What a nanobody needs to grip a cyanobacterial acetyltransferase

The target is an acetyltransferase from Cyanophyceae, and the binder is a nanobody.

Target sequence, numbered along the chain as shown: MMTSEIIQLEKSQIDKASQILATAFNQDPFFQHVLPQEGKDKLLYGLWKNILRYCQPHHSTYTTPELKGIAVWIPPADYPINPLRFLLAGFYKLPFQIGLKRMRNFSVFRLLEKYHKQDMSVPHWYLLGLGVSPDYQGQGIGGSLIQPILKQADEQGLPCYLETDTHGAVRFYQRHGFEILRVGEEPVQFWTMKREPRISNNPGT

Starting nanobody, numbered the same way: EVQLVESGGGVVQPGGSLRLSCVASRITFSDYSFAWYRQTPGNQRDWLATIQRSGSGLYADSVKGRFTVSRDNAKNTVYLQMNSLRPEDTALYYCRDLLYSYWGQGTLVTVSS

Backbone model:
Amino acid sequence: MMTSEIIQLEKSQIDKASQILATAFNQDPFFQHVLPQEGKDKLLYGLWKNILRYCQPHHSTYTTPELKGIAVWIPPADYPINPLRFLLAGFYKLPFQIGLKRMRNFSVFRLLEKYHKQDMSVPHWYLLGLGVSPDYQGQGIGGSLIQPILKQADEQGLPCYLETDTHGAVRFYQRHGFEILRVGEEPVQFWTMKREPRISNNPGT
Amino acid sequence: EVQLVESGGGVVQPGGSLRLSCVASRITFSDYSFAWYRQTPGNQRDWLATIQRSGSGLYADSVKGRFTVSRDNAKNTVYLQMNSLRPEDTALYYCRDLLYSYWGQGTLVTVSS
């Protein structure tokens, strides 16, 4: 069997997973635009560490046993993101790390949340991040990482939602049943996408 | 590259209807999602509706219930059916491919008595 085994990320693995995600997102258009070039790698590590801390109680972060990649989900019950918990996960440090001028670059999250709320009025799974180590890309690991939740969403009859910012990522998600909802332009071009649950035929009875 | 041509604009009275068309060429039409936008002078283009590859539509609140987006893959055409038109619907209407963001030239809709 060519598919990788997929397991839940353990709390003890957050530091290593944060480094994998920081490396995977190093060339991401959004982070290249909003973060200073000096110290970017350390800032990316810190940002992903804060995200993984925030998401740990949801038990919906997946990886391989070798930490080849990470998929970070927010379950239907945990959307919308709780601002206080988000801040306390470590994001209170961000203004001191990048300065108040660069904090304006994060205003795009208001637009993302606006689209998210307008377009997703029903319970849904939210894919917050998907990163595969550059050393292991092109091996189908990204597709394997999202399968546990895609399968669960199908069983629950629930859609999935995400935002992404590269053409390659859009085509990848399209292969996994996601469809484009909207395109935004600022600060970089981004797509919002939704996957409807797959209806299975029931051959019994 | 992708070429999009809108048509079907015109002058109509309030409460009237119009059907806009957007013909796409130089692409495999069935692989693309499209959207309709409109623009009034001095303003940014406002998103109105998306038509997905599956044929499912998504709508802005301002047009929900009055506008219907559809596609005919055999004719490489996206449609916007506009009903119950109001003076505030007067605008230049554009279609857009959502993957590579090519735009048409626009078609003018004027709603006045």

Every structure and every outcome described here is computed by a structure prediction model; none has been measured in an assay.

1. The first trial is Q52E, in CDR2, the second of the nanobody's three binding loops. In the starting design, Q52 rests against the target's E179, and its side chain hydrogen-bonds to the backbone of I180. When Q52E is introduced, predicted binding to the target is left essentially unchanged, so the mutation is not carried forward. E52 still rests against E179, though both are negatively charged, and the bond to I180 is gone. Nearby, the binder's R53 gains hydrogen bonds to F178 and E179, and T50 now packs against L181. These gains may offset the repulsion between the two acids.

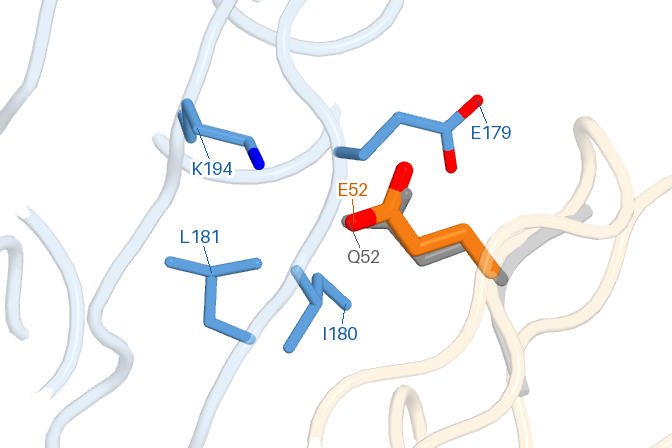
Q52E in close-up, with the old side chain in gray, the new one in orange and the target's E179, I180, L181 and K194 in blue. In every panel, a dashed line is a polar contact in that particular model; the text follows the consensus of the predictions, so the two can differ.

2. The next trial moves to CDR3, the third loop, with S101T. S101 makes a single contact, a hydrogen bond to the target's Q189. If S101T is tested, it should come out ahead of the best design so far, according to the prediction, and it becomes the new best. T101 keeps the hydrogen bond to Q189 and also packs against Q189 and V183. Threonine is serine with an extra methyl group, so the likely benefit is a little more nonpolar contact at no cost in polarity.

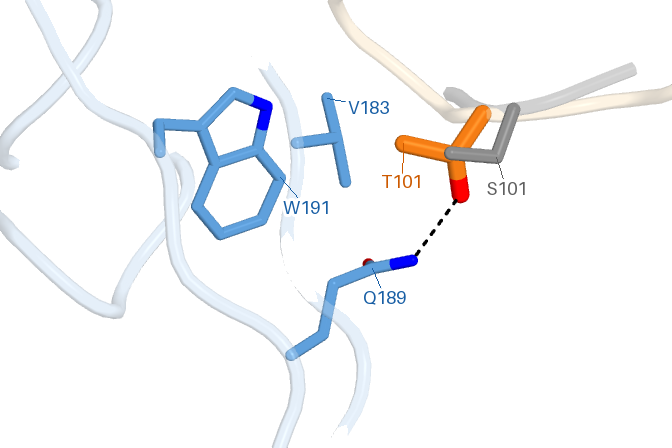
S101T in close-up, beside the target's V183, Q189 and W191.

3. This trial joins two loops: R53S + L98F. R53, in CDR2, packs against the target's Q174 and E179 and forms a salt bridge with E179. L98, in CDR3, sits against I180 and V183, while its backbone hydrogen-bonds to W191. The combined mutations are predicted to make the binder bind the target far worse, and neither is kept. The model no longer settles on a reliable placement, so there are no new contacts to read. Serine cannot replace arginine's charge, and phenylalanine is bulkier than leucine; either change could be to blame, and the trial does not separate them.

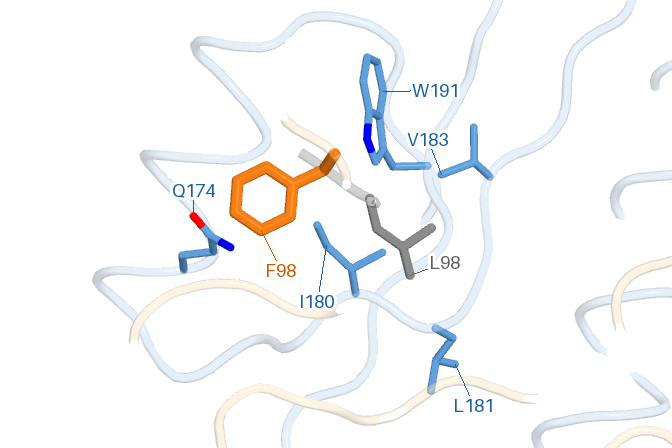
L98F in close-up, with the variant laid onto the earlier design's pose, near the target's Q174, I180, L181, V183 and W191.

4. Here the mutation is L99R, again in CDR3. L99 packs against the target's R171, and its backbone hydrogen-bonds to H167. When L99R is introduced into the best design so far, predicted binding is weakened severely, and L99 stays. The model gives no dependable pose for the variant. A plausible reason is charge: the mutation swaps a nonpolar side chain for a positive one right where the target already presents the positive R171.

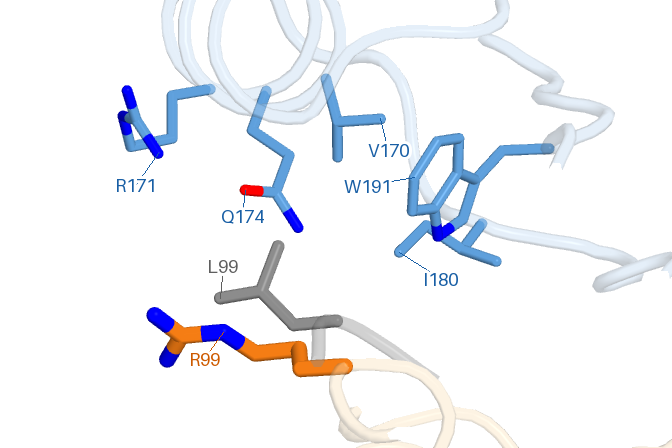
L99R in close-up, with the target's V170, R171, Q174, I180 and W191.

5. Two positions change in this trial: Q52I + T101S. Q52 lies against the target's E179 and hydrogen-bonds to the backbone of I180. T101 packs against V183 and Q189 and hydrogen-bonds to Q189. If the pair is tested, it should come out far behind the best design so far, by the model's estimate, and it is dropped. I52 still rests against E179 but cannot make the side-chain hydrogen bond. S101 keeps its bond to Q189 but loses the packing. L99 gains contact with I180, which evidently does not compensate. Both mutations remove something useful, and their shares of the loss cannot be told apart.

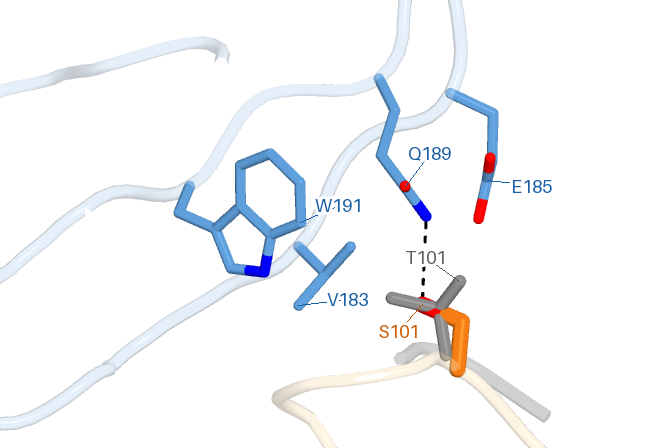
T101S in close-up, with the target's V183, E185, Q189 and W191.

6. Position 52 is tried again, this time alone, with Q52F. The residue being replaced is the same glutamine, touching the target's E179 and bonded to the backbone of I180. Q52F is predicted to make the nanobody bind the target far worse, so Q52 remains. No trustworthy pose emerges. Phenylalanine is large, aromatic and nonpolar, probably a poor match for a spot beside a charged glutamate.

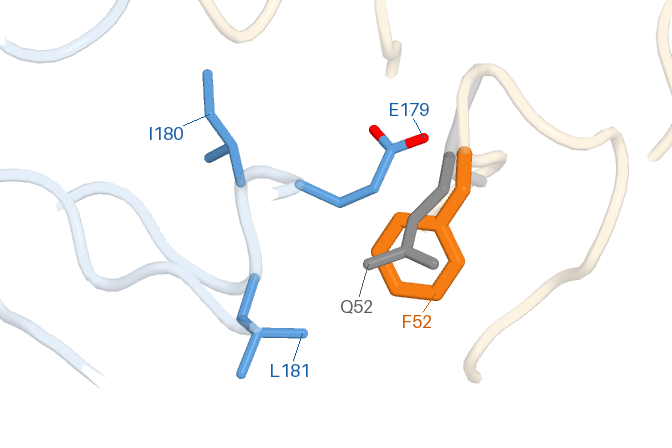
Q52F in close-up, facing the target's E179, I180 and L181.

7. This trial makes two mutations in and beside CDR2: S54T + L58G. S54 only grazes the target's E179, while L58 packs against L181. When the two are introduced together, predicted binding to the target is much weakened, and the best design so far stands. T54 touches E179 as lightly as S54 did, but G58 has no lasting contact with the target. The binder's W47 also loses its packing on R182, and T50 its hydrogen bond to L181, while R53 gains one to Q174. Glycine has no side chain to fill leucine's place, which probably matters most, though S54T was not tested separately.

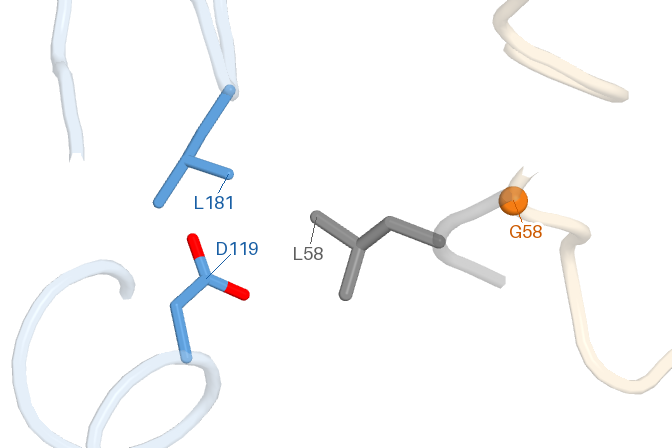
L58G in close-up, with the target's D119 and L181.

8. The trial here is T50E, in CDR2. The side chain of T50 hydrogen-bonds to the backbone of the target's L181. If T50E is tested, it should come out level with the best design so far, as the model sees it, and it is not adopted. E50 makes only slight contact with I180 and L181. Packing by W47 and L58 disappears, as does Q52's hydrogen bond to I180. In exchange, R53 gains hydrogen bonds to Q174, F178 and E179. The losses and gains may roughly cancel.

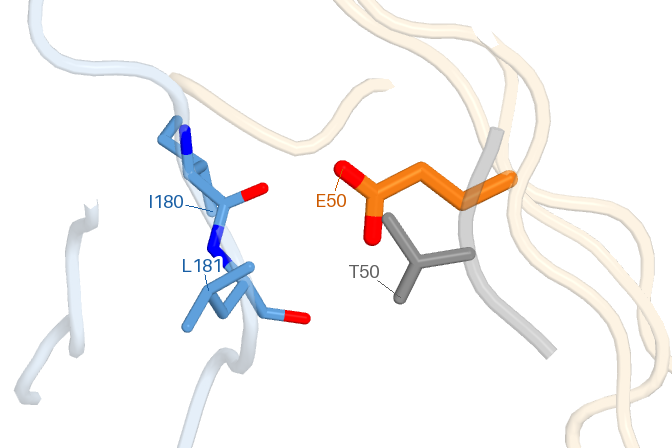
T50E in close-up, beside the target's I180 and L181.

9. Position 52 returns with Q52P. Q52 still contributes its contact with the target's E179 and its hydrogen bond to the backbone of I180. Q52P is predicted to make the nanobody bind the target better, and it is carried forward as part of the new best design. Proline gives up the hydrogen bond to I180 but continues to rest against E179. R53 now hydrogen-bonds to the backbones of Q174 and F178 through its side chain, and to E179 through its own backbone. Those added polar contacts may more than repay the one that was lost.

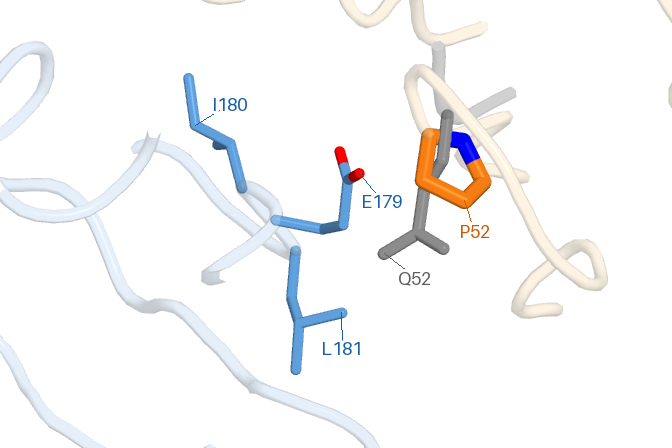
Q52P in close-up, with the target's E179, I180 and L181.

10. The new proline is now exchanged in P52L. P52 packs against the target's E179. When P52L is introduced, predicted binding to the target is sharply weakened, and P52 is retained. L52 actually touches more of the target, reaching both E179 and L181. Around it, however, R53 loses its packing on Q174 and its hydrogen bond there, and S54 loses a hydrogen bond to E179. The extra nonpolar contact probably does not pay for those polar ones.

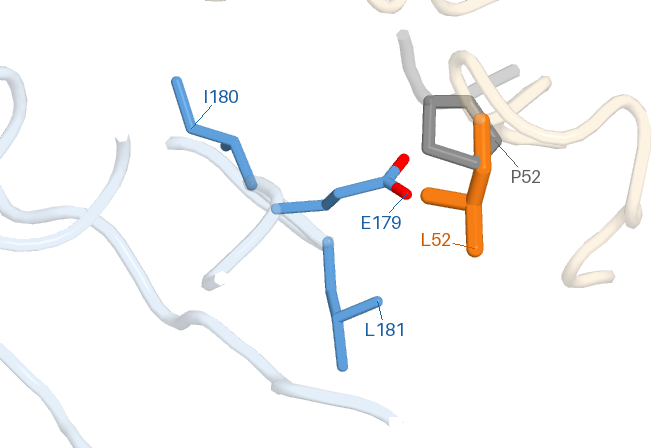
P52L in close-up, near the target's E179, I180 and L181.

11. This trial is T50I. T50 packs against the target's L181 and hydrogen-bonds to its backbone through the side chain. If T50I is tested, it should come out far behind the best design so far, the prediction says, and it is rejected. The variant has no reliable pose. Isoleucine is wholly nonpolar, whereas threonine, and the glutamate tried earlier at this position, are polar; that difference is a reasonable suspect.

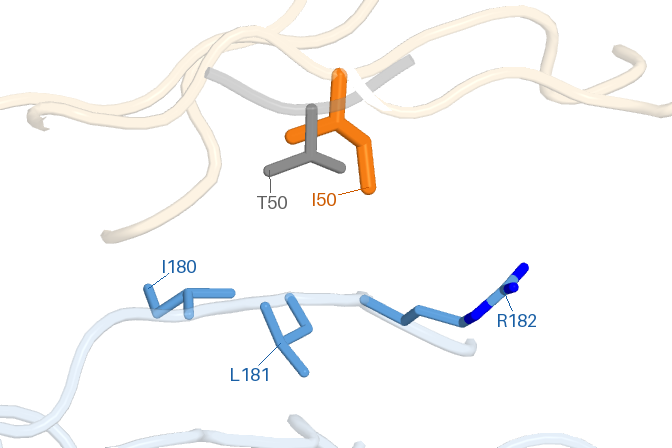
T50I in close-up, with the target's I180, L181 and R182.

12. D31N + L99V pairs a change in CDR1, the first loop, with one in CDR3. D31 only brushes the target's Q174. L99 packs against V170 and R171, and its backbone hydrogen-bonds to H167. Together the mutations are predicted to make the nanobody bind the target far worse, and neither is kept. N31 touches Q174 as faintly as before. V99 keeps the backbone bond to H167 but loses the packing. Valine is smaller than leucine, so lost nonpolar contact is the likelier cause, although the pair was not split.

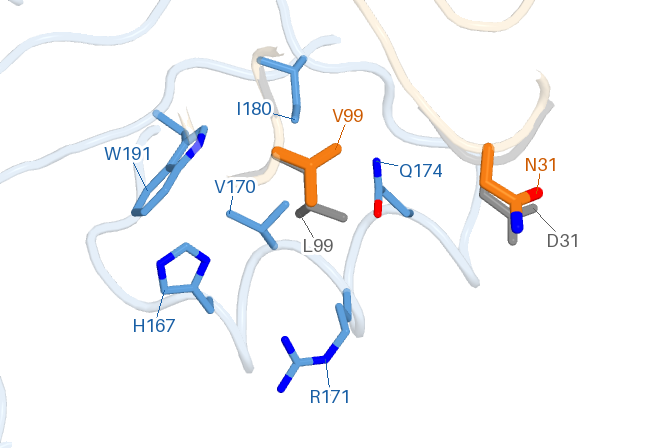
L99V and D31N in close-up, with the target's H167, V170, R171, Q174, I180 and W191.

13. Position 58 is now tested by itself, with L58V. L58 packs against the target's D119 and L181. When L58V is introduced into the best design so far, predicted binding is weakened, clearly but less drastically than in the trial that included L58G. L58 stays. V58 reaches the same two residues only lightly, which fits its shorter side chain.

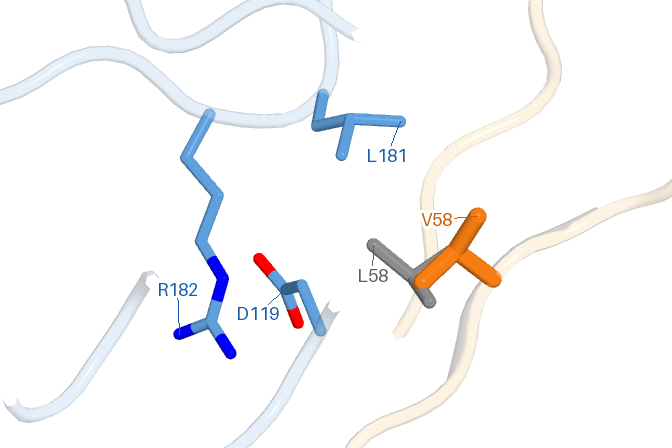
L58V in close-up, beside the target's D119, L181 and R182.

14. The next pair is R53N + Y100E. R53 is busy: it packs against the target's Q174 and E179, forms a salt bridge with E179, and hydrogen-bonds to Q174, F178 and E179. Y100, in CDR3, packs against H167. If the pair is tested, it should come out ahead of the best design so far, by prediction, and both mutations are carried forward. N53 keeps only its backbone bond to E179, while E100 forms a salt bridge with R171. In CDR1, D31 gains a backbone hydrogen bond to Q174, and S33 now packs against I180 and bonds to its backbone. The opposite charges of E100 and R171 offer one likely reason, but the trial cannot divide the credit.

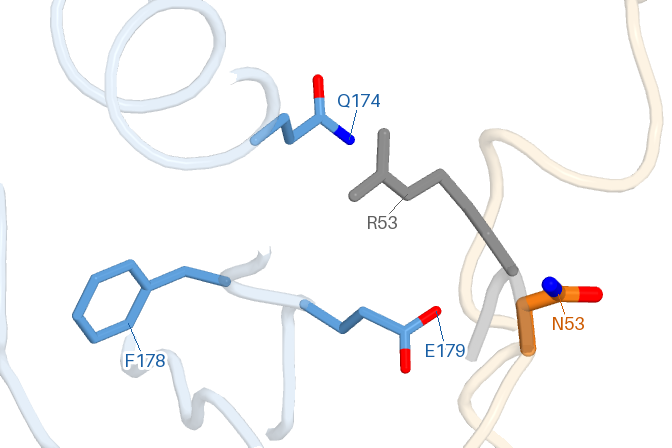
R53N in close-up, with the target's Q174, F178 and E179.

15. This trial is N53R + S54D. N53 holds the target's E179 through a backbone hydrogen bond, and S54 bonds to the same glutamate through both backbone and side chain. The two mutations together are predicted to make the nanobody bind the target far worse, and the best design so far is unchanged. R53 recovers its packing and its salt bridge with E179, but D54 places a negative charge near that glutamate and loses S54's bonds. The CDR1 contacts from D31 and S33 vanish too. Repulsion between D54 and E179 may contribute, though the part played by N53R remains unknown.

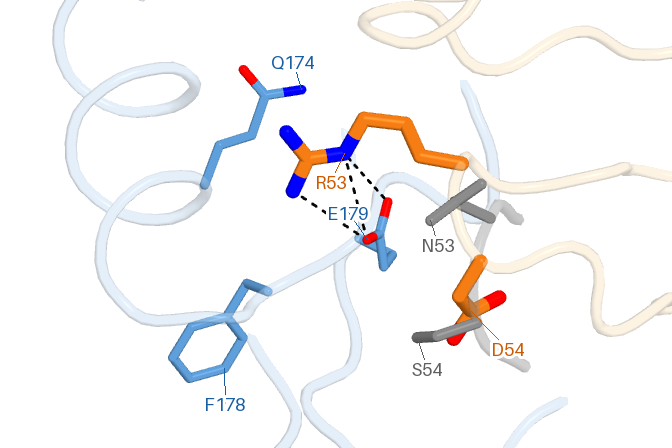
N53R and S54D in close-up, with the target's Q174, F178 and E179.

The overall best is therefore the design from trial 14, which carries Q52P, R53N, Y100E and S101T and is predicted to bind far better than the starting nanobody.

Final nanobody: EVQLVESGGGVVQPGGSLRLSCVASRITFSDYSFAWYRQTPGNQRDWLATIPNSGSGLYADSVKGRFTVSRDNAKNTVYLQMNSLRPEDTALYYCRDLLETYWGQGTLVTVSS

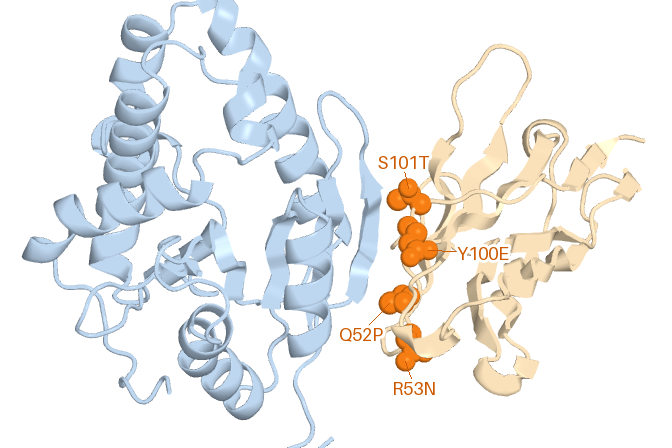
The whole final complex, with the target in pale blue, the binder in pale orange and the side chains that differ from the start shown as orange spheres.

What this target wants from a binder

The predictions favor a binder that combines snug nonpolar contacts with well-placed polar ones. In CDR3, positions 98 and 99 call for leucine. L98 packs against the target's I180 and V183, and L99 lies near R171, where arginine fails badly. Valine at 99 and phenylalanine at 98 also appear in failing designs, but only alongside other mutations. Position 58 favors leucine too, since valine alone is worse.

Position 50 wants a polar side chain: threonine serves well, glutamate is tolerated in an earlier design, and isoleucine is not. At 52, beside E179, compact proline is favored. Glutamine and glutamate are roughly equal there, while phenylalanine and leucine are strongly disfavored, and isoleucine fails in a pair.

Charge deserves attention. A glutamate at 100 can pair with the target's R171, and R96, never varied here, pairs with E185. Near E179, S54 is worth keeping, and aspartate there looks risky. Position 53 depends on its surroundings: arginine serves the earlier designs, while asparagine belongs to the best one, and its effect was never isolated. At 101, threonine's small extra contact is favored over serine.

The things to avoid are positive charge beside R171, bulky nonpolar groups beside E179, and trimming the leucines that fill the interface.